Engineer: The target is the thiamine biosynthesis protein ThiS, from Pseudomonadota.

Target sequence: MRVIFKLYASLGQYLPAEAEDHQVALKVAEGTSPAQLLEQQGVPQAEVHLVLVNGVFIPPGQRNQPLTEGDELAVWPAVAGG

Starting minibinder: SNLIKLLSEKEKIKLIAELMKEVEKEVYKNYEDKKEAKEFVDFLGNRAVKAIRNKKYEEFIELLIQLIKYLKDPKIAKKLRDFYKKLQQ

The two are predicted to dock like this:
């Protein structure tokens, strides 16, 4: 399935070279979750703060729910060292 | 931004408070479910307190500025409206 992956602020360092405007289109396995996608892209879990799917906030306990075709995943970093 | 670095510590904390108000405004404007809006704002507020305590002002200010731009994007507002339409079915 295809998802739009957006990384903001300091997380932009984890975007691949072809990314533009904080985002890249990714092909991922069916049933991939936000947590799995972040891991696959090398984004440390400790650096993740806000996760939005199609503009909807996903609380930390709900980030293992699968994405669907065409979803937009937007992620902002943890600010404090934790 | 380099402009944030010119602010005093007190000015940075005040800016965080002002940006948090703007985030709250945009979240409640776009979220039809007030419980979800409150959860998001409360979660972000807890992170603001942590950022201030750990003196990570510039990083959190940058985060809030980018988040406000995201929430004001008309494409995001449309996606939220479409999400709420699906819940009504």
């Amino acid at each position: 399935m295809r998802v739009i992956f957006k990384l903001y602020a300091s997380l932009g360092q984890y975007l691949p070279a072809e990314a533009e405007d904080h985002q890249v289109a990714l092909k991922v396995a069916e049933g991939t979750s936000p947590a799995q996608l972040l891991e696959q892209q090398g984004v440390p879990q400790a650096e993740v703060h806000l996760v939005l799917v199609n503009g909807v906030f996903i609380p930390p306990g709900q980030r293992n729910q699968p994405l669907t075709e065409g979803d937009e995943l937007a992620v902002w970093p943890a600010v404090a060292g934790g | 931004s380099n402009l944030i670095k010119l602010l005093s510590e007190k000015e940075k904390i005040k800016l965080i408070a002002e940006l948090m108000k703007e985030v709250e405004k945009e979240v409640y404007k776009n979220y039809e479910d007030k419980k979800e809006a409150k959860e998001f704002v409360d979660f972000l507020g807890n992170r603001a307190v942590k950022a201030i305590r750990n003196k990570k002002y510039e990083e959190f200010i940058e985060l809030l500025i980018q988040l406000i731009k995201y929430l004001k994007d008309p494409k995001i507002a449309k996606k939220l409206r479409d999400f709420y339409k699906k819940l009504q079915q």

Analyst: Every structure and every effect on binding here is a computational prediction, not a measurement.

Engineer: Which direction does binding move with Asn54Asp in the binder?

Analyst: Downward, by prediction. The binder's Asn54, on helix 3, only grazes target Ala80, yet with aspartate the binder cannot be placed reliably. So slight a contact doesn't explain the loss.

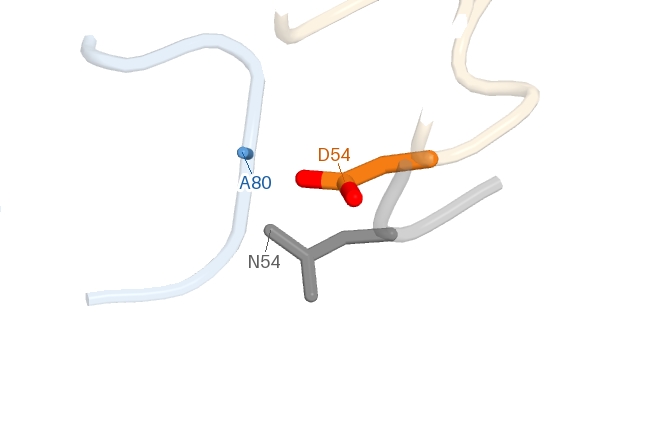
Asn54Asp beside target Ala80, with the old side chain gray, the new one orange and the target blue. Here and below, any dashes link polar atoms that lie close in one sampled model; the text follows the consensus of the predictions, so the two can differ.

Engineer: If the parent, still our starting design, acquires Tyr31Leu, where would binding go?

Analyst: Far downward, the prediction says. This loop tyrosine hydrogen-bonds to the backbone of target Gly55 and Phe57. Leucine's side chain cannot, which may be why the mutant finds no convincing fit.

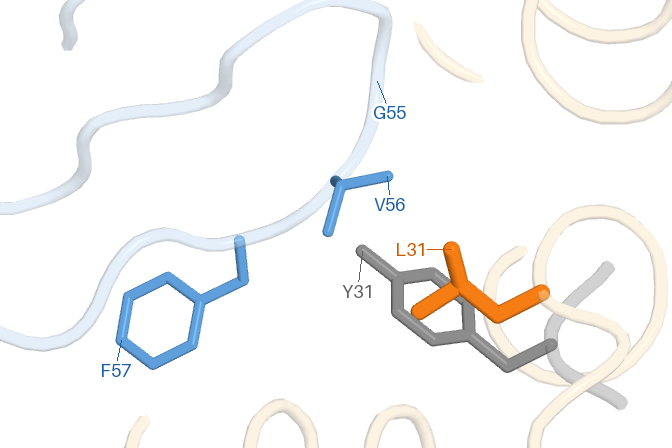
Tyr31Leu with target Gly55, Val56 and Phe57.

Engineer: Assume Ala51Arg/Phe83Tyr is introduced. Is binding predicted to drop?

Analyst: No, it's predicted to rise sharply, making this the parent. On helix 3, arginine rests against target Val79, which alanine only brushed. On helix 5, tyrosine keeps phenylalanine's contact with target Val56. Binder Glu39 also gains target Phe57. Neither swap can be credited alone.

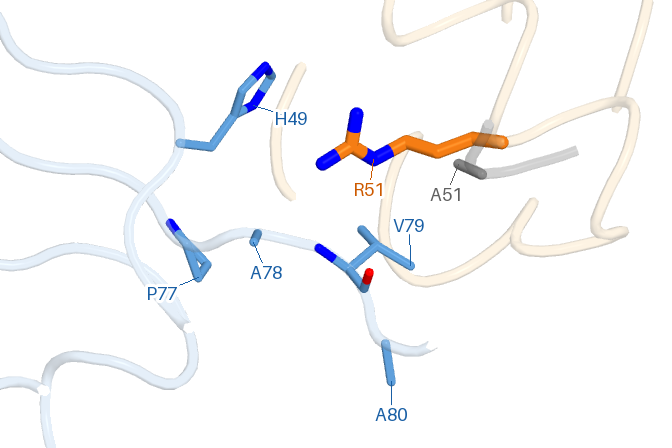
Ala51Arg with target His49, Val79 and Ala80.

Engineer: Does Phe43Tyr/Leu80Phe do anything to binding?

Analyst: Yes, it greatly weakens predicted binding, leaving no dependable pose. In the parent, Phe43 on helix 3 sits against target His49, Leu50, Phe57 and Pro60, and Leu80 on helix 5 against target Gly55 and Val56. Both swaps add bulk, so either might crowd the interface.

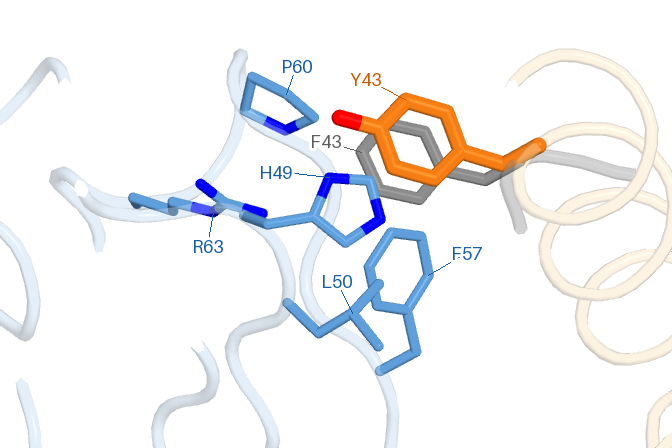
Phe43Tyr among target His49, Leu50, Phe57 and Pro60.

Engineer: How would you characterise the impact of Tyr31Phe/Phe40Trp on the bound state?

Analyst: The modelled complex is strongly destabilised, and its geometry is uncertain. Position 31 loses the hydroxyl that bonds to the target backbone. Phe40, on helix 3, lies against target Leu50, Leu52 and Phe57, where tryptophan may be too large.

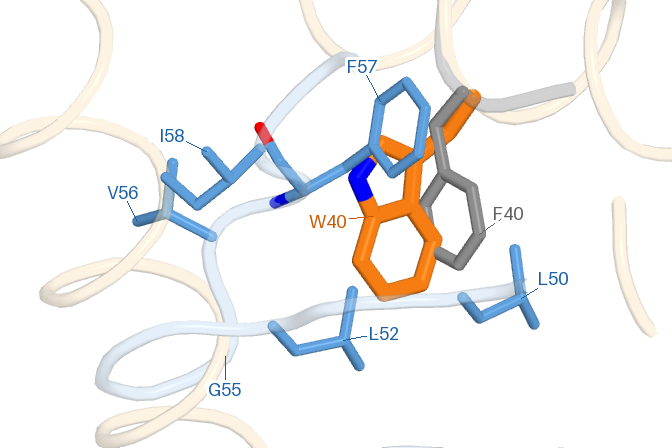
Phe40Trp, laid onto the parent's pose, near target Leu50, Leu52 and Phe57.

Engineer: Which way does binding move with Glu59Asp/Gln66Leu?

Analyst: Downward, as computed. Both sit on helix 4. Aspartate keeps the contact with target Val79, but leucine gives up glutamine's packing against target Tyr8 and its hydrogen bond to the Ala9 backbone. That polar loss is a plausible cause, though not isolated.

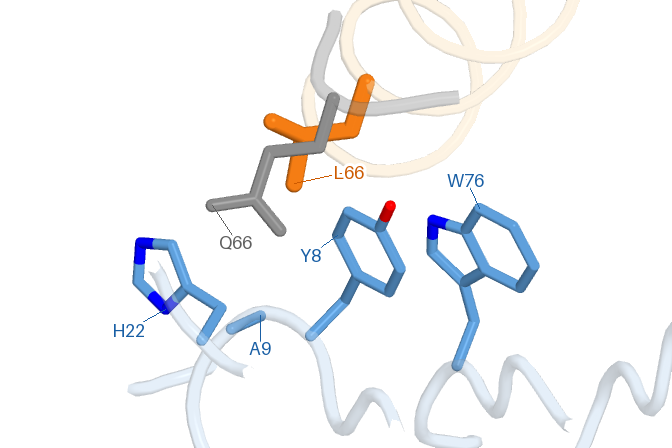
Gln66Leu with target Tyr8, Ala9 and Trp76.

Engineer: Suppose the parent acquires Gln66His/Leu67Thr. Where would binding go?

Analyst: Steeply downward, in the prediction. Histidine also loses the bond to target Ala9. Next door, Leu67 leans on target Trp76, which the smaller, more polar threonine hardly reaches. Both swaps may loosen helix 4's grip.

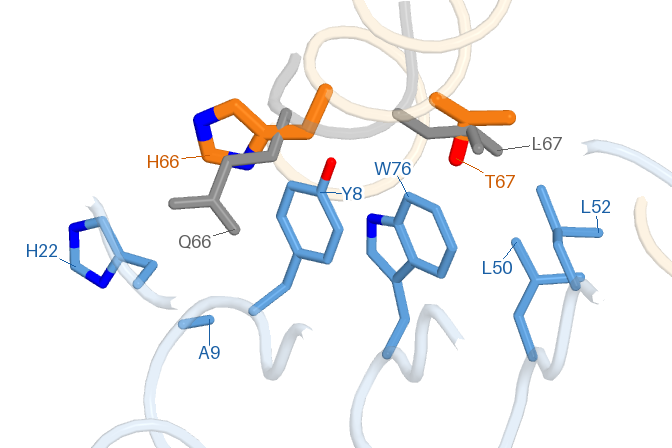
Gln66His/Leu67Thr with target Tyr8, Ala9, Leu50 and Trp76.

Engineer: With Leu80His, is binding predicted to drop?

Analyst: Yes, heavily. Histidine retains contact with target Gly55 and Val56, and the residue adds hydrogen bonds to the target backbone at Asn54 and Gly55. However, binder Tyr31 loses its own bond to Gly55. Burying a polar ring may cost more than the new bonds repay.

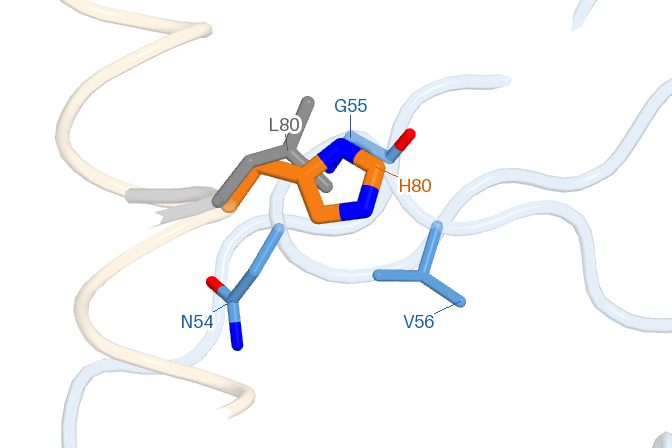
Leu80His with target Asn54, Gly55 and Val56.

Engineer: Does Tyr70Ile do anything to binding at all?

Analyst: Not really, it's predicted to be neutral. This helix 4 tyrosine touches target Tyr8, Leu52, Gly55, Ala74 and Trp76, and hydrogen-bonds to Gly55 and Glu72. Isoleucine keeps only Trp76. New contacts elsewhere may compensate, including a bond from binder Gln66 to target Trp76. The parent stays.

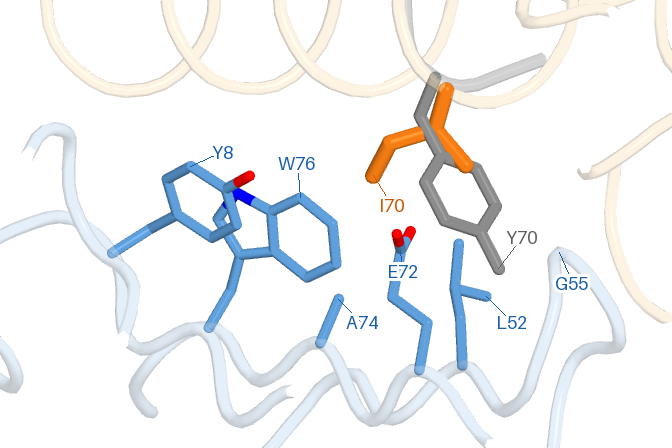
Tyr70Ile, with the parent laid onto the new pose, near target Tyr8, Glu72 and Trp76.

Engineer: How does Glu36Leu/Leu67Ile/Tyr70Ile affect the bound state?

Analyst: It's predicted to be stabilised, and this mutant becomes the parent. On helix 3, Glu36 only skimmed target Val56, whereas leucine meets target Pro59. Ile67 reaches target Leu50 as well as Trp76, and Ile70 again keeps only Trp76. Since Tyr70Ile alone is neutral, the added hydrophobic packing at 36 or 67 probably contributes.

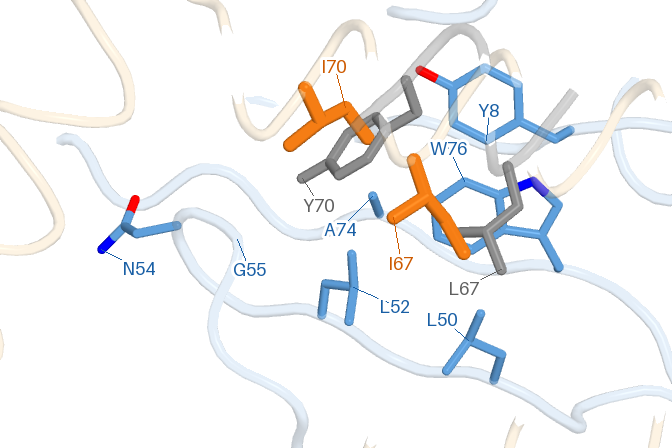
Leu67Ile/Tyr70Ile with target Leu50, Leu52 and Trp76.

Engineer: Which direction does binding take with Leu36Ala/Tyr83Leu/Lys86Tyr?

Analyst: Far downward, by prediction. Alanine loses leucine's contact with target Pro59. Positions 83 and 86, on helix 5, have no persistent target contact in either this parent or the mutant, so the contacts explain the large drop only partly.

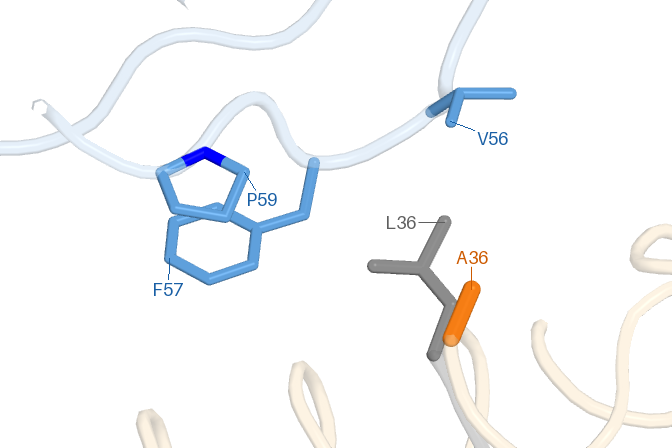
Leu36Ala with target Val56, Phe57 and Pro59.

Engineer: If the parent acquires Phe40Trp alone, where would binding move?

Analyst: A large fall is expected, and no trustworthy pose emerges. Phenylalanine fits against target Leu50, Leu52 and Phe57, and this hydrophobic patch apparently cannot accommodate the bigger ring.

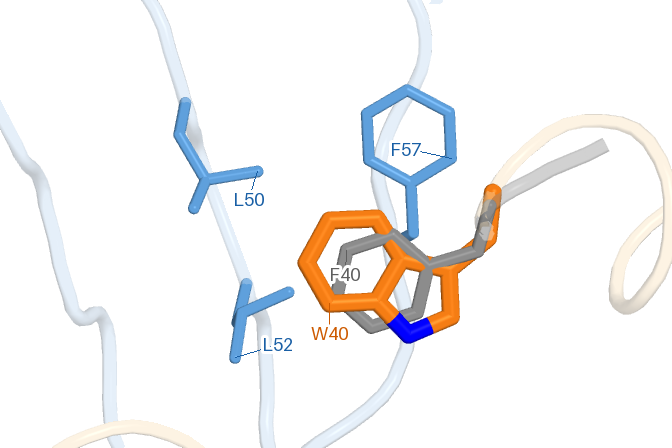
Phe40Trp with target Leu50, Leu52 and Phe57.

Engineer: Assume Phe40Val/Phe43Tyr/Glu59Met goes in. Is binding predicted to drop?

Analyst: Yes, severely, with no reliable placement. Glu59 only brushes target Val79, while both phenylalanines cover target Leu50 and Phe57. Valine might leave a cavity and tyrosine might bury a hydroxyl, but the effects can't be separated.

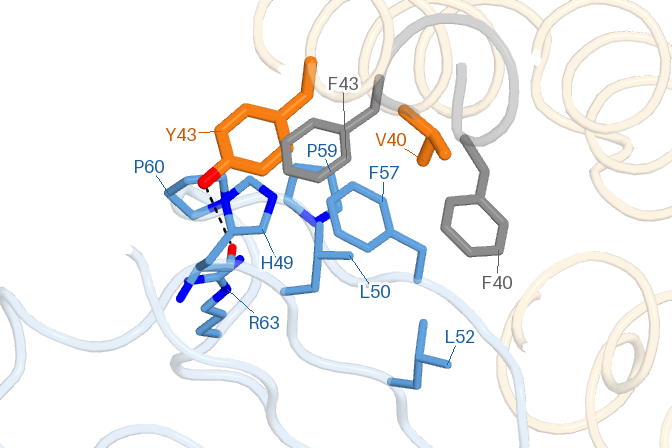
Phe40Val/Phe43Tyr with target His49, Leu50, Leu52 and Phe57.

Engineer: Does Leu63Tyr/Gln66Leu/Ile70Trp change binding?

Analyst: Yes, it weakens computed binding greatly. Along helix 4, Tyr63 trades target Leu50 for a hydrogen bond to His49, and Trp70 spreads beyond target Trp76 onto Leu52, Gly55 and Ala74. Leu66 loses the bond to target Trp76 and the contact with Tyr8. That loss, or strain from the larger rings, may outweigh the gains.

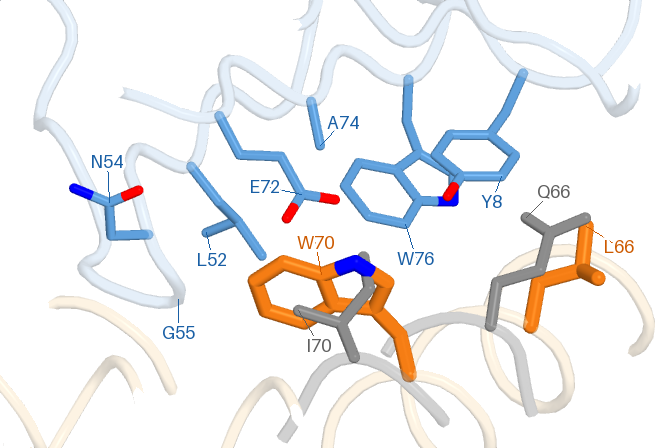
Gln66Leu/Ile70Trp with target Tyr8, Leu52, Ala74 and Trp76.

Engineer: What is the impact of Leu80Ala on the bound state?

Analyst: The modelled complex is stabilised, so the swap is carried forward. Leucine pressed on target Val56, which alanine scarcely touches. However, binder Tyr83 now reaches target Val53 and Ile58, and binder Lys86 reaches target Thr68. A small residue may let helix 5 settle closer, consistent with the poor histidine and phenylalanine mutants.

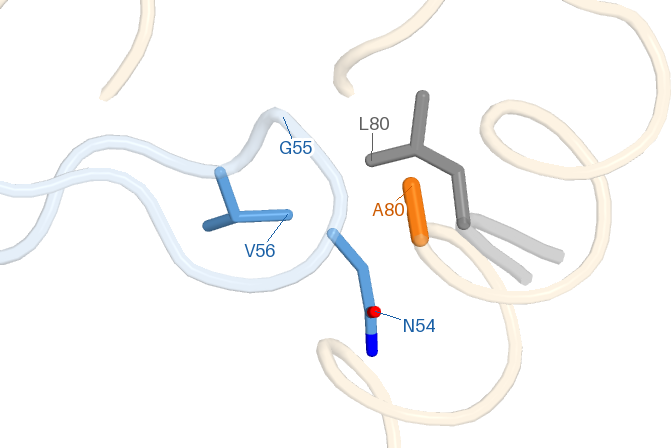
Leu80Ala with target Asn54, Gly55 and Val56.

Engineer: Which way does binding move with Arg47Thr/Arg51Ala?

Analyst: Upward, as predicted by the model, giving a new parent. On helix 3, Thr47 keeps the hydrogen bond to target His49, drops one to the Pro77 backbone and gains Val79. Position 51, alanine again, still meets target Val79. Short side chains seem sufficient here, though neither swap is isolated.

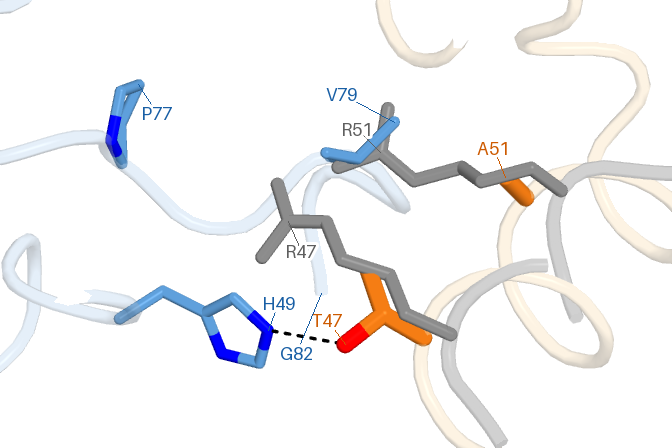
Arg47Thr/Arg51Ala with target His49, Pro77 and Val79.

Engineer: Were the parent to acquire Gln66Ser, where would binding go?

Analyst: Probably nowhere; the prediction stays flat and the parent keeps glutamine. Serine preserves both the packing against target Tyr8 and Trp76 and the hydrogen bond to Trp76, suggesting that bonding matters more than length.

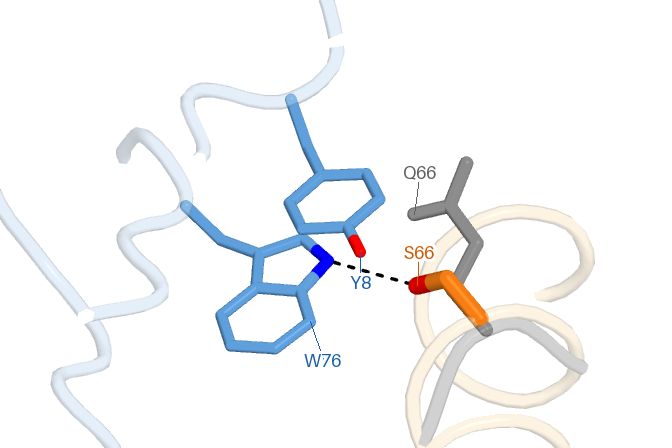
Gln66Ser with target Tyr8 and Trp76.

Engineer: Assume Phe43Gln/Ile67Trp is introduced. Is binding predicted to drop?

Analyst: Yes, by a lot. Glutamine keeps target Phe57 but loses His49 and Leu50. Tryptophan touches target Leu50 and Trp76 just as isoleucine does, adding bulk without new partners. Lost aromatic packing, crowding or both could be responsible.

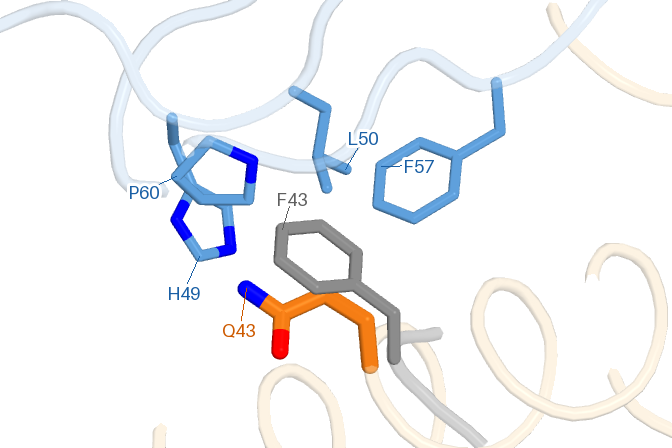
Phe43Gln with target His49, Leu50 and Phe57.

Engineer: Does Leu44Phe do anything to binding?

Analyst: Yes, it's predicted to weaken it. On helix 3, phenylalanine lies against target Leu50, which leucine only grazed. But binder Thr47 loses target Val79, and binder Asn54 loses target Ala80, so the ring may nudge the helix away.

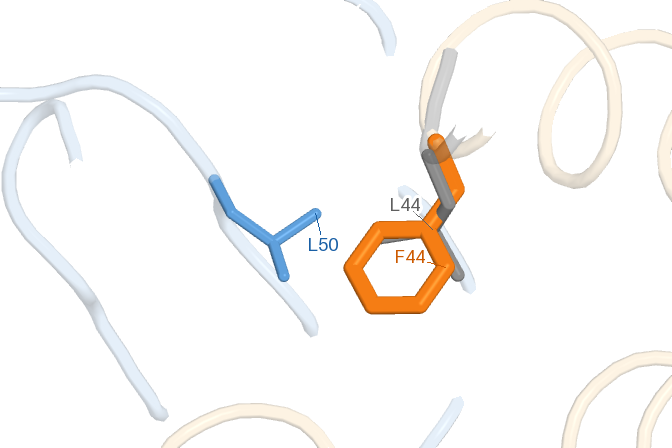
Leu44Phe beside target Leu50.

Engineer: Which design comes out best overall?

Analyst: The parent produced by Arg47Thr/Arg51Ala. It differs from the start by Glu36Leu/Arg47Thr/Leu67Ile/Tyr70Ile/Leu80Ala/Phe83Tyr and is predicted to bind far better, with a confidently modelled interface.

Final sequence: SNLIKLLSEKEKIKLIAELMKEVEKEVYKNYEDKKLAKEFVDFLGNTAVKAIRNKKYEEFIELLIQIIKILKDPKIAKKARDYYKKLQQ

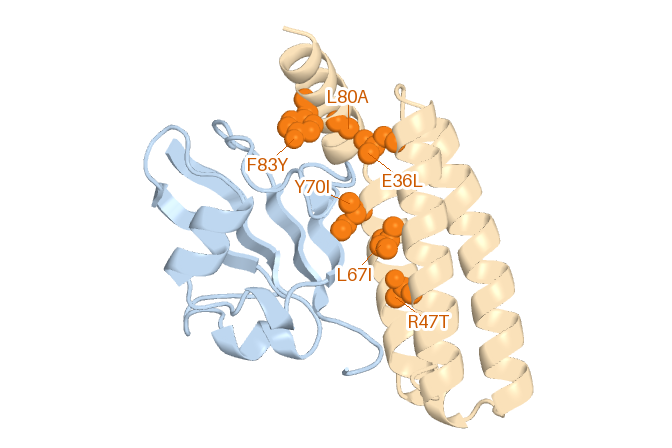
The final complex, with the target pale blue, the binder pale orange and side chains that differ from the start as orange spheres.

Engineer: So what does this target want from a binder?

Analyst: The predictions favor phenylalanines at binder positions 40 and 43, covering target Leu50 and Phe57, and a tyrosine at 31 bonding to the target's loop backbone. Around target Trp76, they favor aliphatic residues at binder positions 63 and 67, isoleucine or tyrosine at 70, and glutamine or serine at 66 for a hydrogen bond. Alanine is preferred at 80, apparently letting Tyr83 and Lys86 engage. Leucine at 36 and threonine at 47 appear helpful, though only in combinations.

They disfavor leucine at 31, tryptophan at 40, phenylalanine at 44 and histidine at 80. Mutants that replace Phe43 or lose the hydrogen bond at 66 also fare worse, always alongside other swaps. Extra contacts from a larger side chain are no guarantee of better predicted binding, so check what the rest of the interface gives up.